# Nanobody variants against Cystatin-B

Target, Cystatin-B from Percomorphaceae: MDSKFGGWSEVEPATDDIQKICDTVKSQVEGKTNRTYEEFKAVAYRKQVVSGMNYLIKVHVGGSDCLHIYVYQSPLQAGKTETKLKRVEQHKDEDPLDPILPYQ

Starting nanobody, numbered sequentially: QVQLVESGGGMVQPGGSLRLSCAASGFTISDYSMSWVRRAPGKGPEWVSYIFSKSGAALYADSVKGRFTISRDNAKNTLYLQMNSLKPEDTALYYCARLDKNRVSYDYWGQGTQVTVSS

Predicted complex (target, then binder):
Amino acid sequence: MDSKFGGWSEVEPATDDIQKICDTVKSQVEGKTNRTYEEFKAVAYRKQVVSGMNYLIKVHVGGSDCLHIYVYQSPLQAGKTETKLKRVEQHKDEDPLDPILPYQ
Amino acid sequence: QVQLVESGGGMVQPGGSLRLSCAASGFTISDYSMSWVRRAPGKGPEWVSYIFSKSGAALYADSVKGRFTISRDNAKNTLYLQMNSLKPEDTALYYCARLDKNRVSYDYWGQGTQVTVSS
């Protein structure tokens, strides 16, 4: 196990399910950044098992600009899940997808 | 009409190096983001590296970061993977793949080139 990143998985390429998570929180992201995004494409992500799942997702927003967004998704219950945007960071395409750890 | 052809695989000892090539035809390589993906015996596909279409910036799986370098030569319409400090765990069939412009999935794959790392 990779304890280097506090229980976060290795980086993985985005899937359709990850893009759906991004789409669910897009308006919240736009509210936090005060920008509207024409392009909002998931590129890669890490996940962390909690009571539910935390996701750290690199989202390409055009040019050489990416966002790193932190999203919590609760366990599926009765066909429903809660998806909550926790944090948005502004980044470049080349920036590594490194999670924020307690002592950084 | 779109075709991707990998080459440059082979057998190498641990610690060695290889450079893989992916010759593209039927499209301009810099118009698409592209990846290297590998499949080890008895395992599913494992993403290795990604290159952004416009910026040319690179992303790497944690297992290869610092050892592998993705690049491209737009004049030759060719994608490369420089693999250094090879380990037995890098033994796999290596594919290049083109990302669809509208989806997070790949629309075209090569047939792969075999890399075998053993003493």

All structures and binding outcomes here come from computational prediction, not measurement.

## Step 1: F52H+S55G+L59E

What do these three CDR2 replacements do?

Result: They are predicted to diminish binding sharply. Beforehand, binder Phe52 lies against target Val43, His60, Cys66 and Asp93, Ser55 hydrogen-bonds to that aspartate, and Leu59 meets target Lys58. The variant cannot be placed reliably, perhaps because it sacrifices nonpolar packing and a hydrogen bond together.

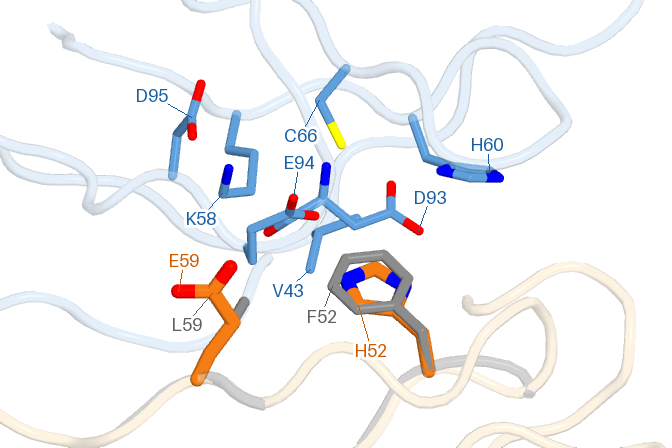
F52H+L59E overlaid on the parent pose near target Val43, Lys58 and His60, with old side chains gray, new ones orange and target residues blue. Here and below, any dashes link polar atoms that lie close in one sampled model; the discussion ignores those that don't recur across predictions.

## Step 2: R103S

Does shortening this CDR3 arginine matter?

Result: Serine is predicted to boost binding and joins the parent sequence. Both residues make a backbone hydrogen bond to target Lys41, so the benefit may come from removing positive charge near that lysine.

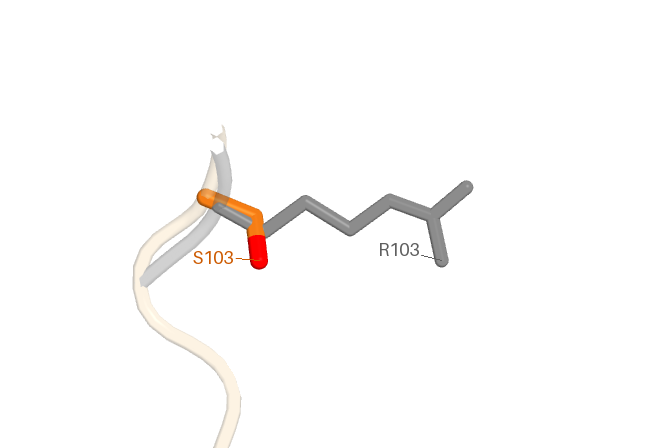
R103S, with no target residue close enough to draw.

## Step 3: Y50F+A57G+N102Y

What follows from trimming two CDR2 residues and adding a CDR3 ring?

Result: The combination is predicted to stabilize the complex and becomes the parent sequence. Binder Phe50 still meets target Val43, while Gly57 trades packing against target Asp93 and Glu94 for a glancing Glu94 contact. Target Lys41 gains a light touch from binder Tyr102, packing from Leu99 and a backbone hydrogen bond with Lys101. That may explain the gain, though no replacement is isolated.

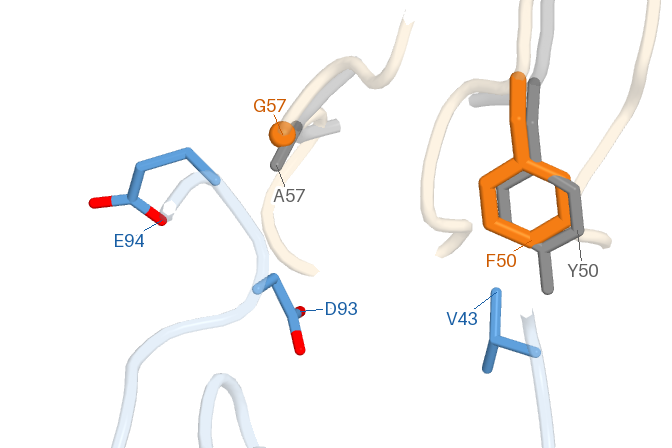
Y50F+A57G with target Val43, Asp93 and Glu94.

## Step 4: G56K+G57S+K101R

How does exchanging two glycines and a lysine fare?

Result: Predicted binding is greatly diminished, leaving no dependable pose. In the parent, Gly56 has no steady partner, Gly57 grazes target Glu94, and Lys101 has a backbone bond to target Lys41. Losing glycine's flexibility may distort CDR2.

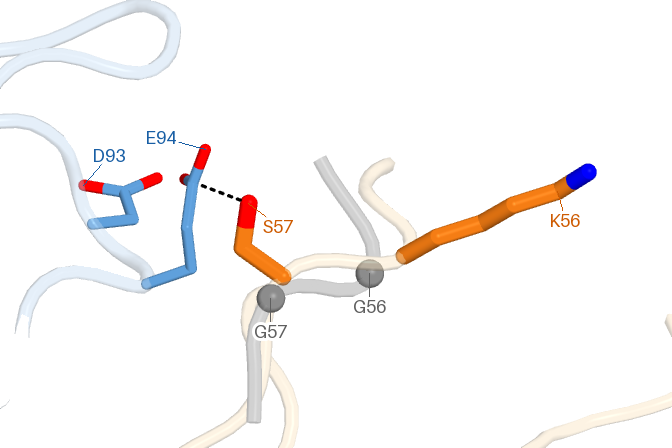
G56K+G57S with target Asp93 and Glu94.

## Step 5: A58D

What does an acid do at binder position 58?

Result: It is predicted to destabilize the complex severely. Either residue only brushes target Glu94, but the pose shifts, possibly through repulsion from the target's acidic Asp93–Asp95 loop.

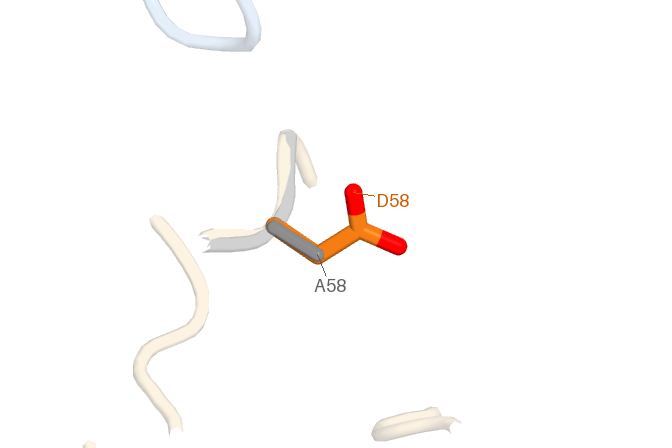
A58D, with no target residue within drawing distance.

## Step 6: K54P

How does CDR2 respond to proline?

Result: A large loss of binding is predicted. Binder Lys54 has no lasting contact, and Pro54 just reaches target Gly63. Contacts explain little here; proline may constrain the loop unfavorably.

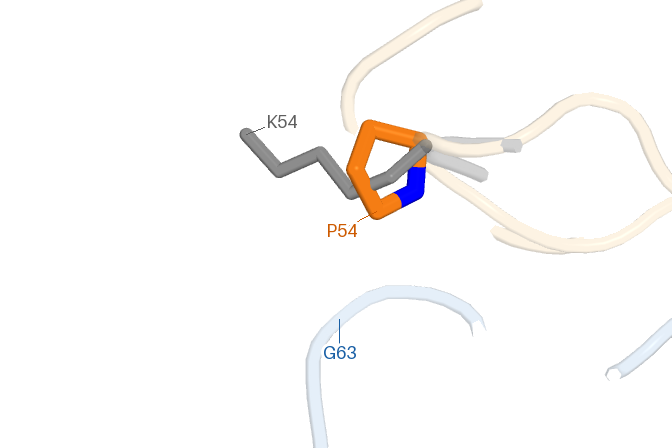
K54P with target Gly63.

## Step 7: A58K+D100E

What about lysine at 58 with a longer acid at 100?

Result: The pair is predicted to diminish binding. Binder residue 58 still skims target Glu94, and residue 100 retains its backbone bond to target Lys41. Binder Asp62 now lies near the like-charged target Glu10, a possible penalty.

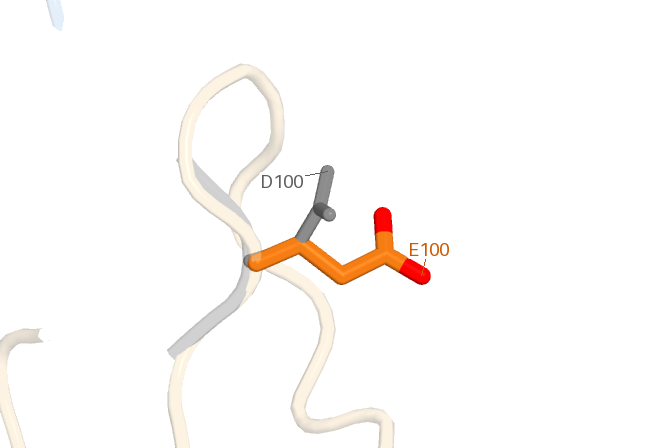
D100E, with no target residue near enough to show.

## Step 8: G56D+G57A+L99Q

What happens when both glycines grow and Leu99 turns polar?

Result: The modelled complex is strongly destabilized. Binder Ala57 regains packing against target Asp93 and Glu94, and Gln99 adds a hydrogen bond to target Lys41, but Ser55 loses contact with target Ser64. Binder Asp56 finds no steady partner. Step 4 also removes Gly56, suggesting that it supports the loop's shape.

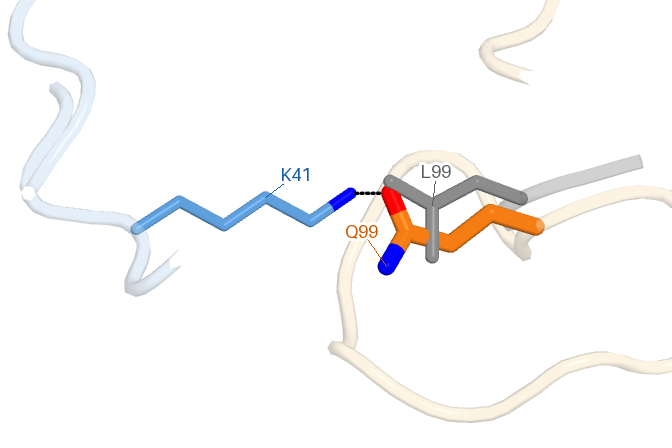
L99Q with target Lys41.

## Step 9: F50W+Y102F

What comes of exchanging two aromatic residues?

Result: These replacements are predicted to diminish binding greatly, and the pose becomes uncertain. The parent's Phe50 rests on target Val43, whereas Tyr102 hardly reaches target Lys41. Tryptophan may be too bulky, though it is not tested alone.

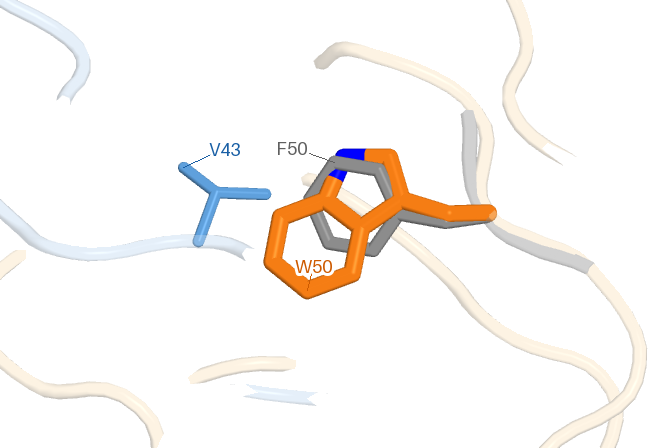
F50W overlaid on the parent pose beside target Val43.

## Step 10: G57S+L99Q+K101R

How do these familiar replacements behave together?

Result: Predicted binding is essentially unchanged, and the parent sequence stays. Binder Ser57 packs against target Asp93 and Glu94, hydrogen-bonding to the latter. At target Lys41, binder Gln99 swaps packing for a hydrogen bond and Arg101 keeps the backbone bond. This tolerance points toward G56K as the problem in step 4.

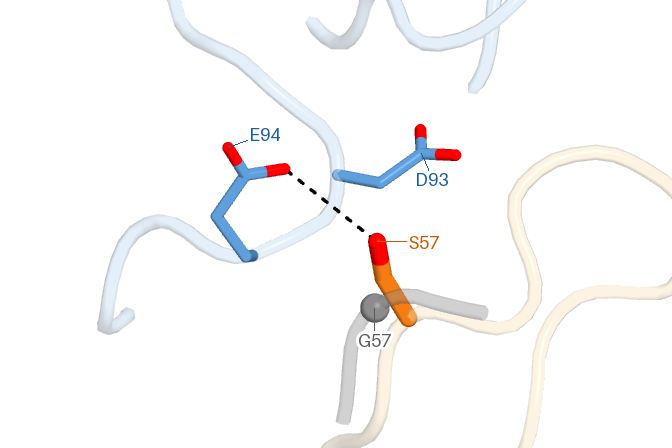
G57S with target Asp93 and Glu94.

## Step 11: S55L+K101Q+S103E

What if position 55 turns nonpolar and CDR3 more negative?

Result: Severe destabilization is predicted, with no trustworthy placement. Leucine cannot reproduce binder Ser55's hydrogen bond to target Asp93 and may crowd target Ser64. The parent's Lys101 and Ser103 make backbone bonds to target Lys41, which could also suffer.

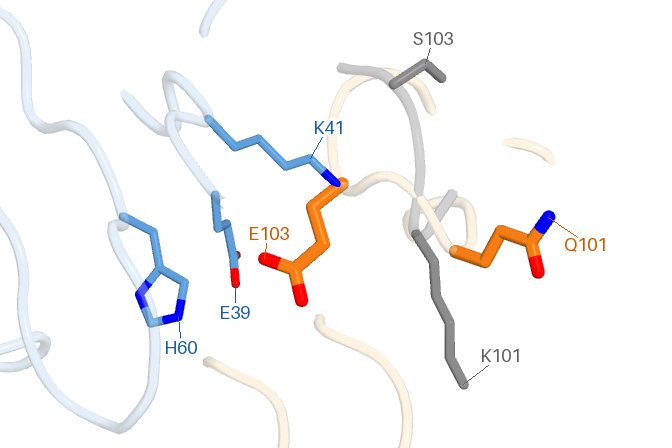
K101Q+S103E overlaid on the parent pose near target Glu39, Lys41 and His60.

## Step 12: F50S+F52T

What do small polar residues do in place of two rings?

Result: They are predicted to diminish binding drastically, and no reliable arrangement emerges. Both binder phenylalanines cover target Val43, with Phe52 also reaching target His60, Cys66 and Asp93. Serine and threonine probably cannot fill that space.

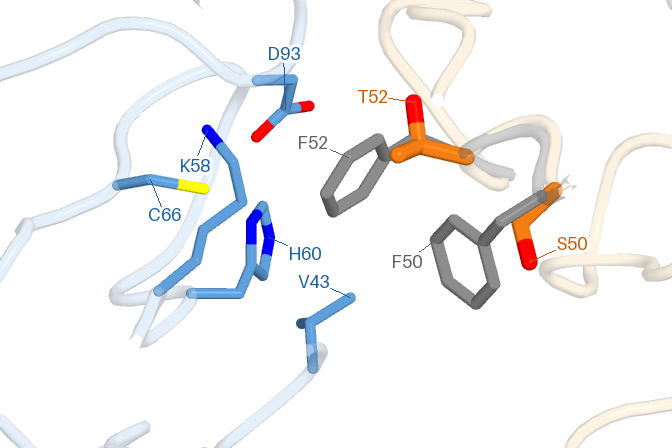
F50S+F52T overlaid on the parent pose near target Val43, His60 and Cys66.

## Step 13: F52Y+S55Y+V104N

How do two tyrosines and an asparagine fare?

Result: The trio is predicted to destabilize the complex greatly, leaving its geometry unresolved. Tyrosines may crowd the sites of binder Phe52 and Ser55 around target Asp93. Asparagine may poorly replace binder Val104's packing against target Ala14, Thr15 and Asp16. These effects cannot be separated.

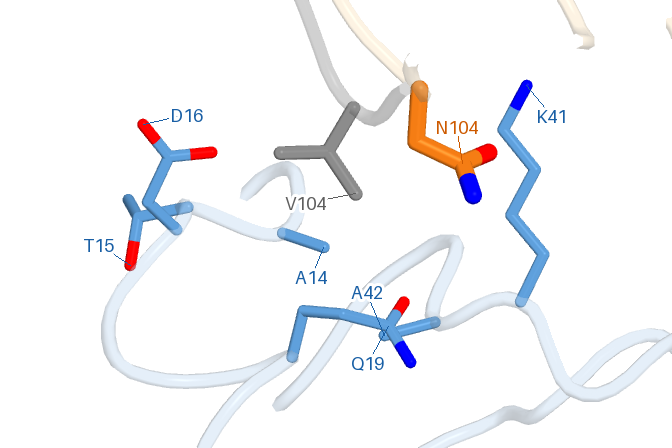
V104N overlaid on the parent pose near target Ala14, Thr15 and Asp16.

## Step 14: S55K+G57Y

What do lysine and tyrosine do beside the target's acidic loop?

Result: Expected binding is steeply diminished, without a credible pose. The parent's Ser55 bonds to target Asp93, and Gly57 grazes target Glu94. Added bulk plausibly outweighs any charge attraction.

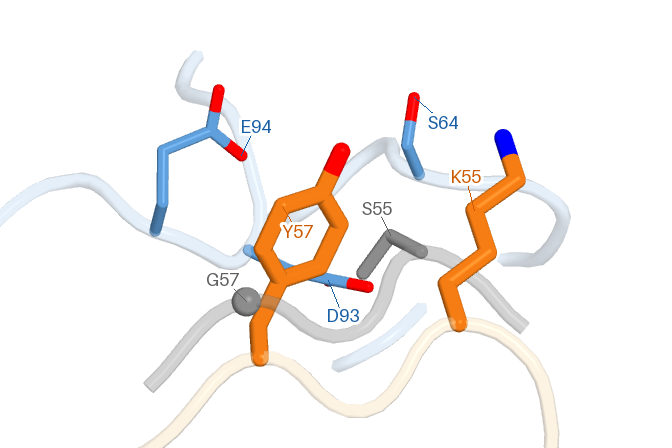
S55K+G57Y with target Ser64, Asp93 and Glu94.

## Step 15: F52L+S103I

What is the effect of two branched hydrophobic residues?

Result: The prediction is a far less stable complex with no settled orientation. Leucine may not match binder Phe52's flat coverage of target Val43, His60 and Cys66, while isoleucine could disturb Ser103's backbone bond to target Lys41.

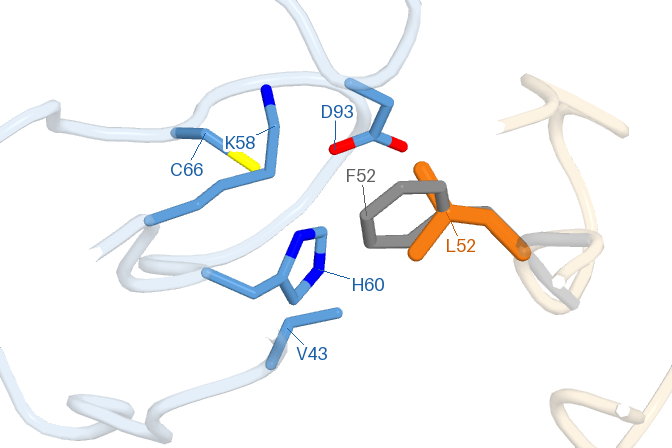
F52L overlaid on the parent pose near target Val43, His60 and Cys66.

## Step 16: F50Y+L99Q

What happens when Tyr50 returns alongside Gln99?

Result: The pair is predicted to boost binding and is kept. Binder Tyr50 maintains contact with target Val43, and Gln99 adds a hydrogen bond to target Lys41 while preserving packing. Binder Asp62 gains a hydrogen bond to the target's Val11 backbone. These bonds may help, but steps 8 and 10 show that L99Q does not guarantee improvement.

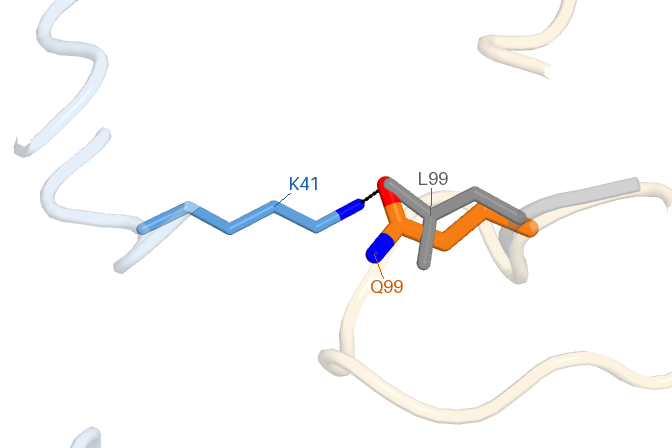
L99Q with target Lys41.

## R103S+A57G+N102Y+L99Q in the complex

The step 16 variant ranks highest overall and is predicted to bind far better than the starting nanobody.

Final sequence: QVQLVESGGGMVQPGGSLRLSCAASGFTISDYSMSWVRRAPGKGPEWVSYIFSKSGGALYADSVKGRFTISRDNAKNTLYLQMNSLKPEDTALYYCARQDKYSVSYDYWGQGTQVTVSS

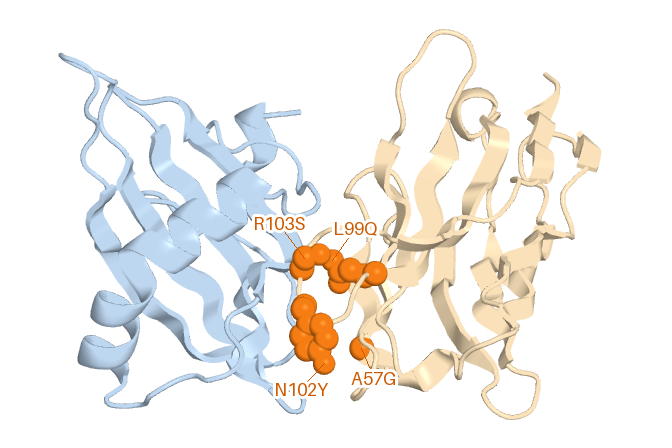
The final complex, with the target pale blue, the binder pale orange and side chains that differ from the start as orange spheres.

## What Cystatin-B wants from a binder

The predictions favor tyrosine or phenylalanine at binder position 50 and phenylalanine at 52, covering target Val43. Beside the target's acidic loop, they favor a compact CDR2: Ser55 for hydrogen bonding, Gly56, a small residue at 57 and Ala58.

In the best model, target Lys41 is held by binder Gln99 and by backbone bonds involving positions 100, 101 and 103, with serine preferred over arginine at 103. Binder Val104 packs against target Ala14–Asp16, and Leu59 against target Lys58. In the binder's unvaried framework, Trp47 covers target Val11 and Pro13, and Asp62 forms a salt bridge with target Arg46.

The predictions disfavor proline at binder position 54 and aspartate at 58. Less certainly, because the replacements come in groups, they disfavor replacing Phe52 or Gly56, tryptophan or serine at 50, and bulk at 55 or 57.